Scientist: The target is the Fe-S protein assembly co-chaperone HscB, from Phycisphaerae.

Target sequence: MDSPLFCGGCHTLHPAEGLNLFQIFEMAPSFDIDQAELRRRYLRSSRAIHPDHNGDSASAAALSLRTSAKLNEAFRVLSNPLSRAEYLLELAGGESSAADKSVPQDVLTRTLMLREEIEEARLAGDAERLQSAGAEVERLRDEALKVVAELARHLPATDLVRKQLRQKLNAVKYYQKLAESL

Starting minibinder sequence: SPLSGEEFERMLRYYLPDQWDNWKKALASLGPERLDRLYARLDPEEILREHGSDEQAEDWRRRYR

Predicted structure:
């Protein structure tokens, strides 16, 4: 197999430095990907870089391990739509969550209301109200994920779209955190 | 120790000025009774860690102890 990581002719590994995660799989950066093809390419590459092929020297073994770790990271990130959207935003030059933790105004309002509703239900011992609040949090998370997908499909897009995507990704994390507290 | 609503809003304007317009609209939409309950329960340090930075949360803690 010839790939960005492996020469099939001479059976040696190429260094992974400088490759983005999509390039590792010879795929164009896109939110919409063929998951089955991604998995097929992952399995093929994983077999090609197996340490058994490269056990002659310490430097070759070290390269094989680093290449395998990079391959596994790339597969994990691209397989998950949330981390895939985060990565695409980074490739487009957008802000990281560490650099921008803002959320849209409607998310602030909704989350503040939900926190208050949850606390009231807990103090009242009202299991039905807590269950309803949990269902609403999951609904809001799912809605936010749909918006993330729509925005990510337009990347690299404009600065405005990238900001909206950053804020919506932050909203998904906020709803996930709230759901975990229930 | 809970802040008054005015103190909480001043904290937001000082540490999160770029987010203040969104916060102002969100807080205004809750109405006065819900705001009073909210201000009694919110932890300003936690808000700054969630929407700002650990450094800002640490700075607030040092200034308002």
């Amino acid at each position: 197999m010839d790939s960005p990581l492996f020469c099939g002719g001479c059976h040696t590994l190429h260094p992974a430095e400088g490759l983005n995660l999509f390039q590792i799989f010879e795929m164009a950066p896109s939110f919409d990907i063929d998951q089955a093809e991604l998995r097929r390419r992952y399995l093929r590459s994983s077999r090609a870089i197996h340490p058994d092929h490269n056990g002659d020297s310490a430097s070759a073994a070290a390269l094989s391990l680093r290449t395998s770790a990079k391959l596994n990271e790339a597969f994990r990130v691209l397989s998950n739509p949330l981390s895939r959207a985060e990565y695409l935003l980074e490739l487009a030059g957008g802000e990281s969550s560490a650099a921008d933790k803002s959320v849209p105004q409607d998310v602030l309002t909704r989350t503040l209301m939900l926190r208050e509703e949850i606390e009231e239900a807990r103090l009242a011992g009202d299991a039905e109200r807590l269950q309803s609040a949990g269902a609403e949090v999951e609904r809001l998370r799912d809605e936010a994920l749909k918006v993330v997908a729509e925005l990510a499909r337009h990347l690299p897009a404009t600065d405005l779209v990238r900001k909206q995507l950053r804020q919506k990704l932050n909203a998904v994390k906020y709803y996930q955190k709230l759901a975990e507290s229930l | 120790s809970p802040l008054s609503g005015e103190e909480f809003e001043r904290m937001l304007r000082y540490y999160l000025p770029d987010q203040w317009d969104n916060w102002k609209k969100a807080l205004a939409s809750l109405g006065p009774e819900r705001l009073d309950r909210l201000y009694a329960r919110l932890d300003p340090e936690e808000i700054l860690r969630e929407h700002g930075s650990d450094e800002q949360a640490e700075d607030w803690r040092r200034r308002y102890r």

The structures and outcomes we discuss come from predictions rather than measurements, so real binding may differ.

What happens with W23R and R41Q in the binder?

Colleague: That variant ranks far lower, with no reliable placement on the target. In the starting design, our template, W23 in helix 2 rests against target L108 and L112, while R41 in helix 3 lies along target E119. Putting a charge beside those leucines is plausibly costly, though either substitution could be responsible.

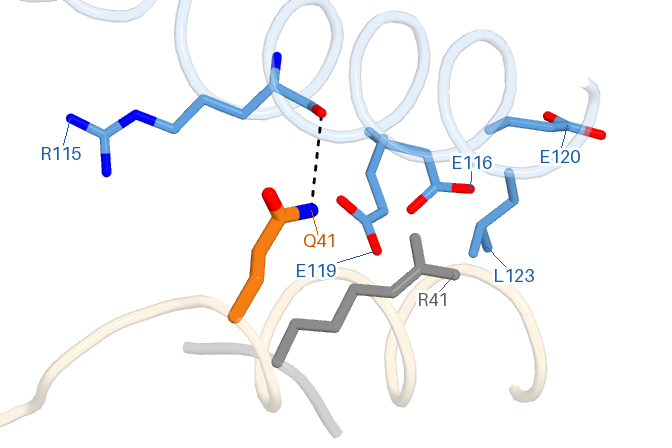
R41Q near target R115, E116, E119 and E120, with the old side chain gray, the new one orange and target residues blue. These views use one predicted model apiece and draw its polar contacts as dashes; some don't hold up in repeat predictions, and the text doesn't count them.

Scientist: How about R37Y, R49N and H51Y?

Colleague: They rank about level with the template, which stays. In helix 3, Y37 trades salt bridges with target E116 and E120 for packing against both and a hydrogen bond to E120. In helix 4, N49 loses the backbone hydrogen bond to target K101, but binder G52 makes one. Y51 gives up histidine's hydrogen bond to target Y174, stays against that ring and also reaches L108. Gains and losses may cancel.

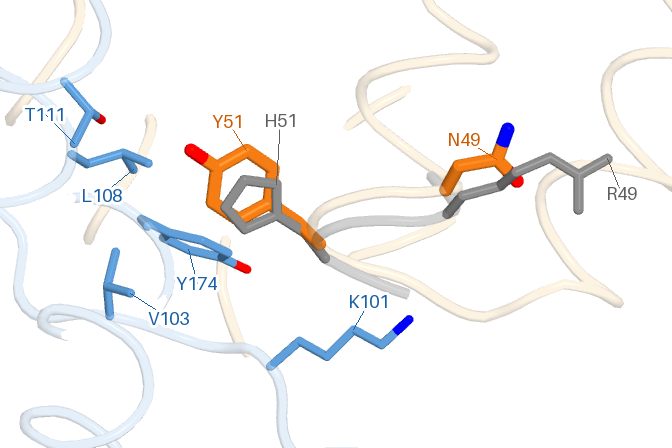
H51Y and R49N with target K101, V103, L108 and Y174.

Scientist: And A26Q with R37N?

Colleague: The pair ranks much lower, and the binder has no dependable position. Its A26, in helix 2, sits against target L108 and T109, where glutamine may be too bulky. Asparagine at 37, being short and neutral, cannot reproduce arginine's salt bridges.

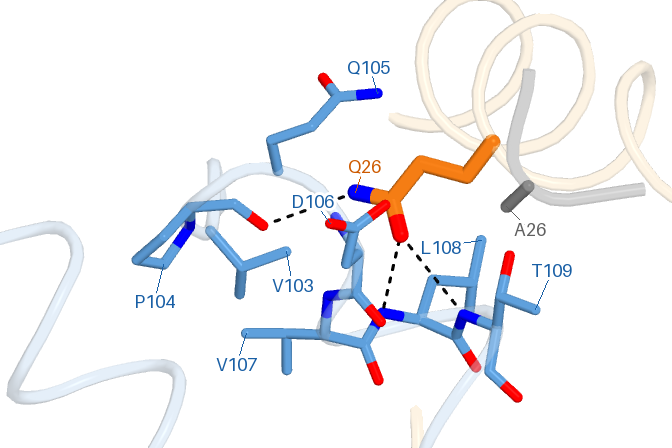
A26Q beside target Q105, L108 and T109.

Scientist: What do W23Y, R37P and E50L do?

Colleague: They rank far below the template, leaving the complex uncertain. Tyrosine offers the target's leucines a smaller ring, and proline could disrupt helix 3. Leucine removes the charge of binder E50, which forms a salt bridge with target R115 and also hydrogen-bonds to Y174. Any of these could matter.

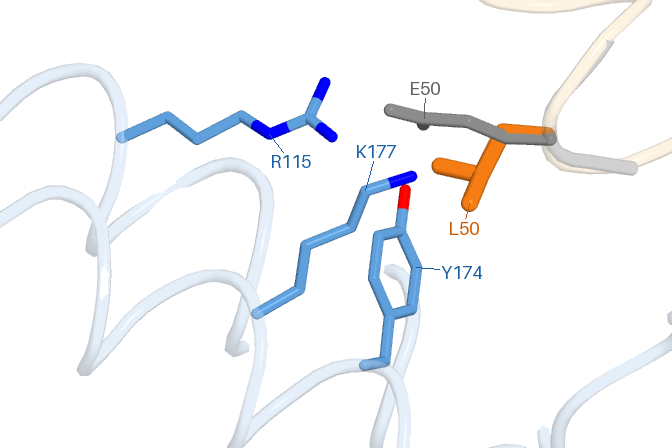
E50L overlaid on the template's pose, with target R115, Y174 and K177.

Scientist: Suppose we take Q19H, A26L and I47V.

Colleague: The ranking falls sharply, and no convincing complex emerges. Binder Q19, in helix 2, normally touches target S102, whereas I47, in helix 4, only grazes target R115. Crowding at position 26 is again a possibility, but the three effects cannot be separated.

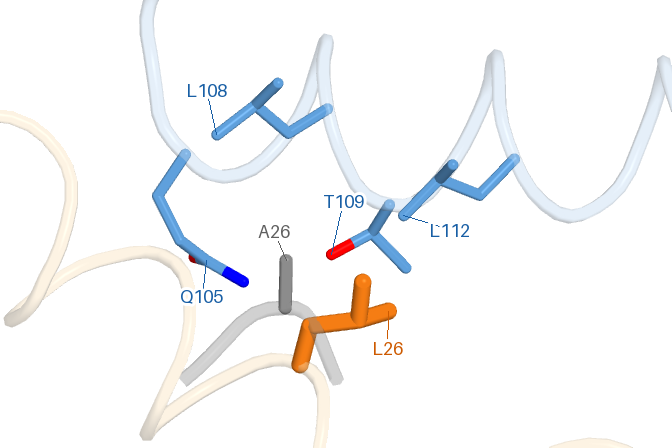
A26L overlaid on the template's pose, near target Q105, L108, T109 and L112.

Scientist: What about R34A and R41K, both in helix 3?

Colleague: Much lower, with no trustworthy arrangement of the two proteins. Binder R34 lies against target M113 and E116 and forms a salt bridge with the latter. Alanine removes both charge and reach, while lysine at 41 keeps the charge but changes the shape beside target E119. Lost surface contact may matter as much as charge.

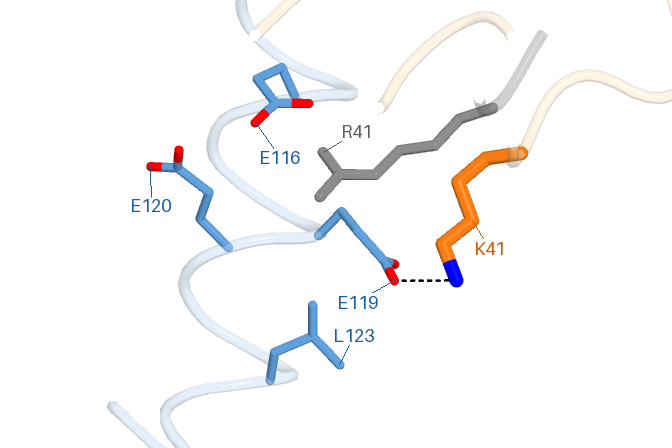
R41K facing target E116, E119, E120 and L123.

Scientist: How does A26F fare with L30K?

Colleague: It ranks far lower, and the binder's placement is unresolved. L30, in the loop between helices 2 and 3, covers target L112 and M113. Lysine would bring a charge to that nonpolar patch, and phenylalanine would need much more room than alanine at 26.

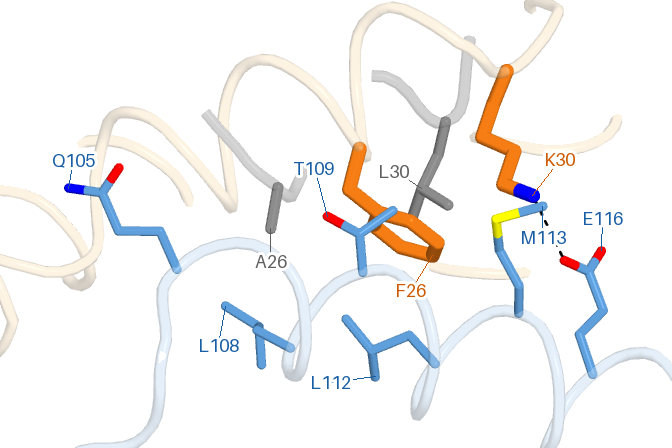
A26F and L30K with target L108, T109, L112 and M113.

Scientist: And L30P with I47M?

Colleague: This variant also ranks much lower and lacks a settled pose. Proline could reshape the loop and cover less of target L112 and M113. Binder I47 has so little target contact that the interface says little about methionine there.

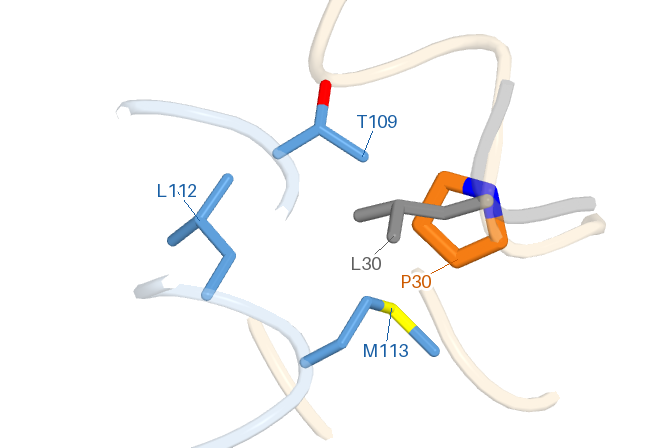
L30P near target T109, L112 and M113.

Scientist: What comes of L30I and H51F?

Colleague: They rank higher, and this variant becomes the template. I30 keeps contact with target L112 and M113. F51 cannot make histidine's hydrogen bond to target Y174, but it lies against both Y174 and L108. Binder N22 also gains a hydrogen bond to the backbone of target V103, and G52 uses its own backbone to bond with K101. Broader nonpolar contact at 51 may help, although I30 could share the credit.

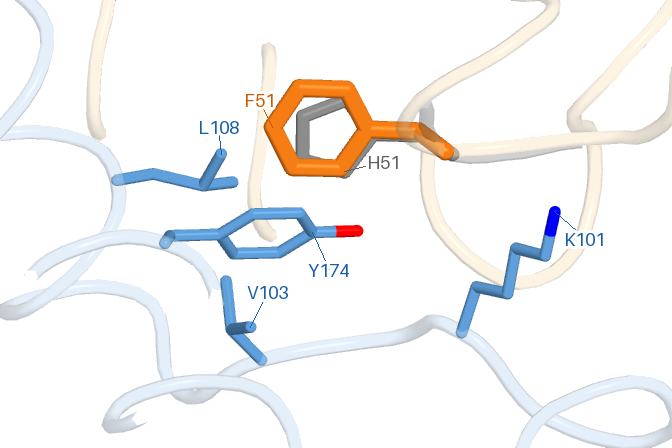
H51F among target K101, V103, L108 and Y174.

Scientist: On that template, what about L38I and F51Y?

Colleague: The ranking rises, so both carry forward. In helix 3, I38 retains target L112 and adds E116. Y51 touches the same L108 and Y174 as phenylalanine, with no evident new bond from its hydroxyl. Binder I30 now reaches target T109, and R34 gains a hydrogen bond to the M113 backbone while losing some contact with E116. That suggests a small adjustment in fit, attributable to neither substitution alone.

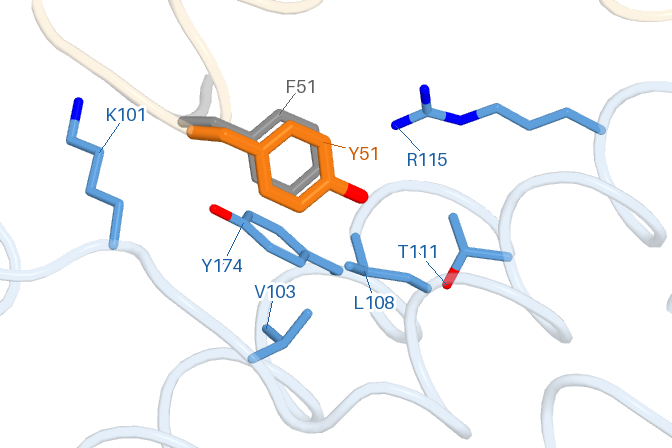
F51Y with target L108, T111, R115 and Y174.

Scientist: Now take N22D, R34V and R41I.

Colleague: Together they rank higher and give us a new template. In helix 2, D22 loses the hydrogen bond to target V103, keeps Q105 and adds P104. V34 gives up M113 and the salt bridge to target E116, but rests against E116. I41 also surrenders a salt bridge to E116, and spans target R115, E116 and E119. Charged side chains have nonpolar stems, and covering these with branched residues may outweigh exposed ion pairs. That could explain why the earlier A34, Q41 and K41 variants fare differently, though none isolates the effect.

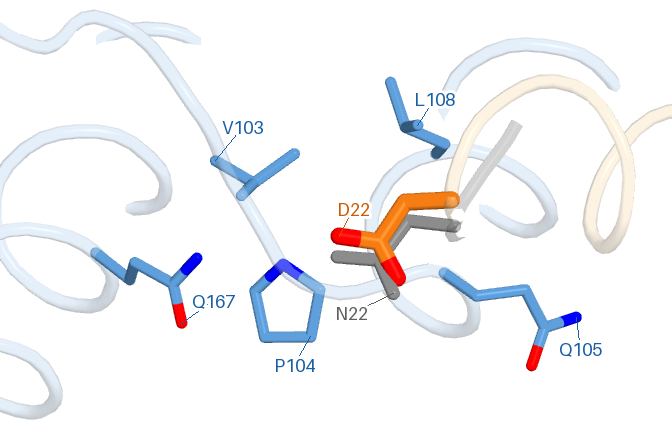
N22D beside target V103, P104 and Q105.

Scientist: What follows from K25G and R37F?

Colleague: A far lower ranking, without a reliable complex. Glycine removes binder K25's contact with target Q105 and may loosen helix 2. Phenylalanine at 37 can form neither arginine's salt bridges to target E116 and E120 nor the hydrogen bond seen with tyrosine, so this position may need a long side chain with a polar tip.

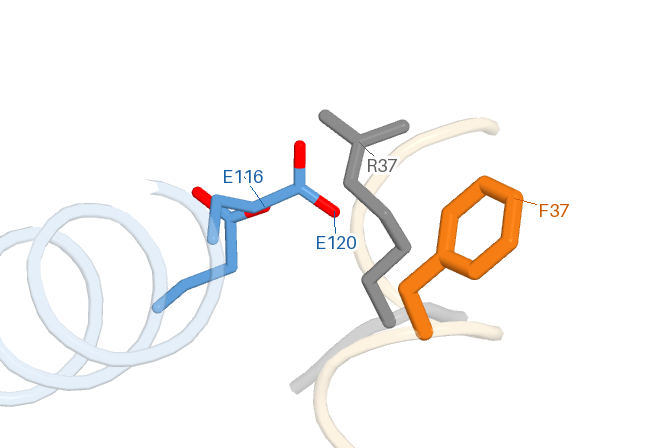
R37F overlaid on the template's pose, opposite target E116 and E120.

Scientist: And I47K with E50R?

Colleague: That ranks far beneath the template, and the docking is uncertain. Binder E50 now forms salt bridges with target R115 and K177. Reversing its charge probably introduces repulsion, and K47 would add further positive charge near R115.

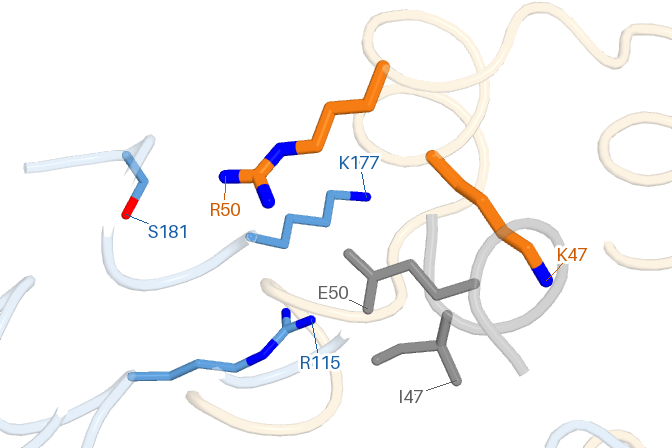
E50R and I47K overlaid on the template's pose, near target R115 and K177.

Scientist: How do Q19H, A26V and G52N compare?

Colleague: They rank much lower, with no clear position for the binder. Histidine changes the side chain touching target S102, and even valine may crowd target L108 and T109. Replacing G52 could disturb the backbone geometry behind its hydrogen bond to target K101.

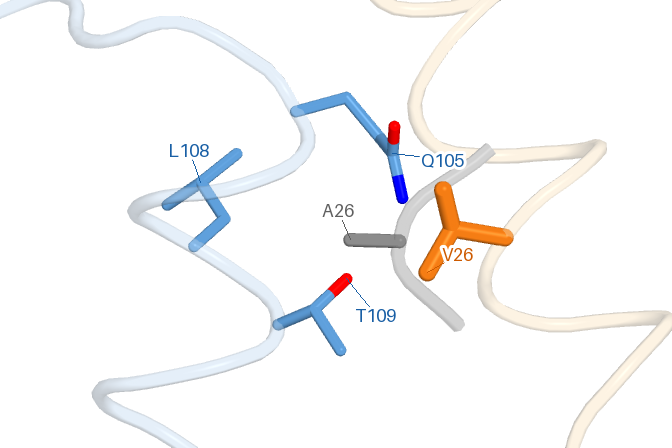
A26V overlaid on the template's pose, beside target Q105, L108 and T109.

Scientist: What about Q19E and Y51H?

Colleague: The variant ranks far lower, although its contacts can be read. E19 only brushes target K101 and S102, and binder D22 loses target P104. H51 recovers the hydrogen bond to target Y174 but no longer reaches L108. This fits the idea that covering L108 matters more than that bond, though E19 may contribute to the drop.

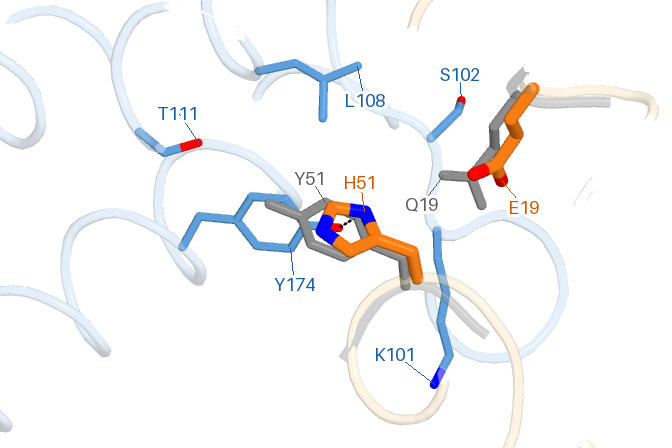
Y51H and Q19E with target K101, S102, L108 and Y174.

Scientist: And Q19S, I41R and L42F?

Colleague: They rank much lower. R41 forms salt bridges with target E116 and E120 but leaves R115 and E119. F42, in the loop after helix 3, extends from target L112 to R115 and E116. Binder R49 and Y51 gain hydrogen bonds to target K177 and T111, respectively. However, S19 has no consistent contact, D22 leaves target P104 and Q105, and I30 leaves T109. The added bonds apparently do not compensate for helix 2 losing contact.

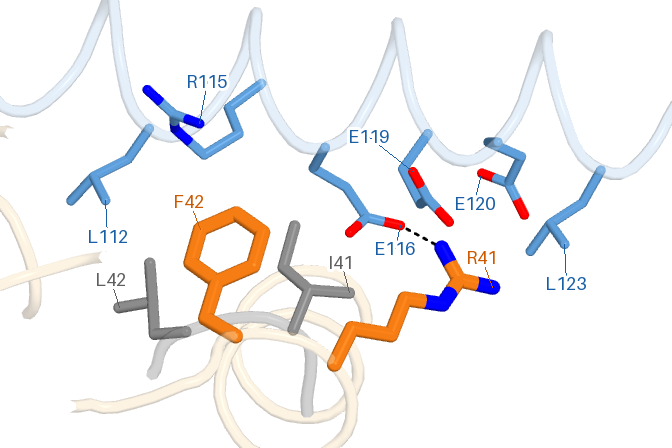
I41R and L42F with target L112, R115, E116, E119 and E120.

Scientist: What happens with Q19N and W23Y?

Colleague: The ranking is far lower, and the binder finds no dependable placement. Both side chains shrink, so N19 may fall short of target S102 and Y23 may cover less of target L108 and L112.

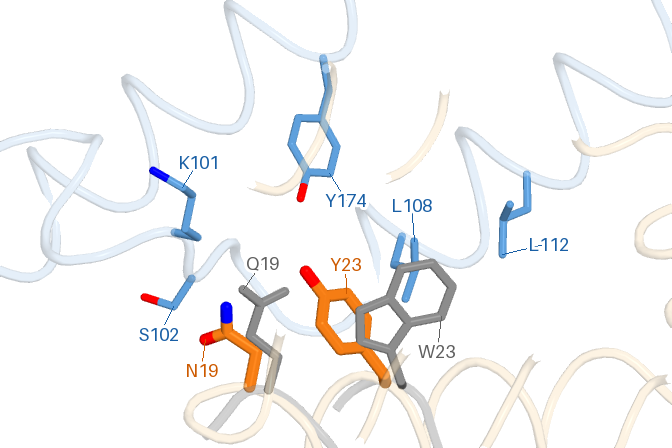
W23Y and Q19N near target S102, L108 and L112.

Scientist: Which design is best overall?

Colleague: The template carrying N22D, L30I, R34V, L38I, R41I and H51Y. It ranks far higher than the start, and its interface is predicted with confidence.

Final sequence: SPLSGEEFERMLRYYLPDQWDDWKKALASIGPEVLDRIYAILDPEEILREYGSDEQAEDWRRRYR

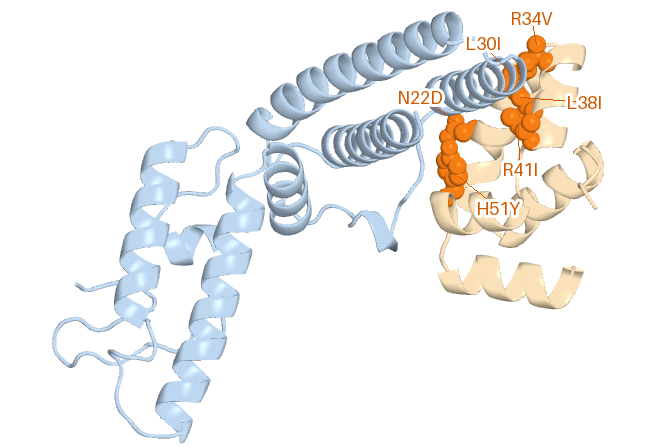
The final complex, with the target pale blue, the binder pale orange and side chains that differ from the start as orange spheres.

Scientist: So what does this target want from a binder?

Colleague: The predictions favor nonpolar coverage of target L108, L112 and M113, supplied by binder W23, I30, I38 and L42, with a small alanine at 26. Tyrosine or phenylalanine at 51 spans target L108 and Y174. Branched V34 and I41 suit the surface around target E116, while charge appears useful at binder R37, facing E116 and E120, and at E50, facing R115 and K177. Binder Q19, D22, K25 and G52 contact the target stretch from K101 to Q105.

The predictions argue against enlarging A26, replacing W23 or Q19, placing lysine or proline at 30, removing E50's negative charge, or sacrificing packing for extra polar bonds. Every variant combines substitutions, so each of these preferences remains an inference.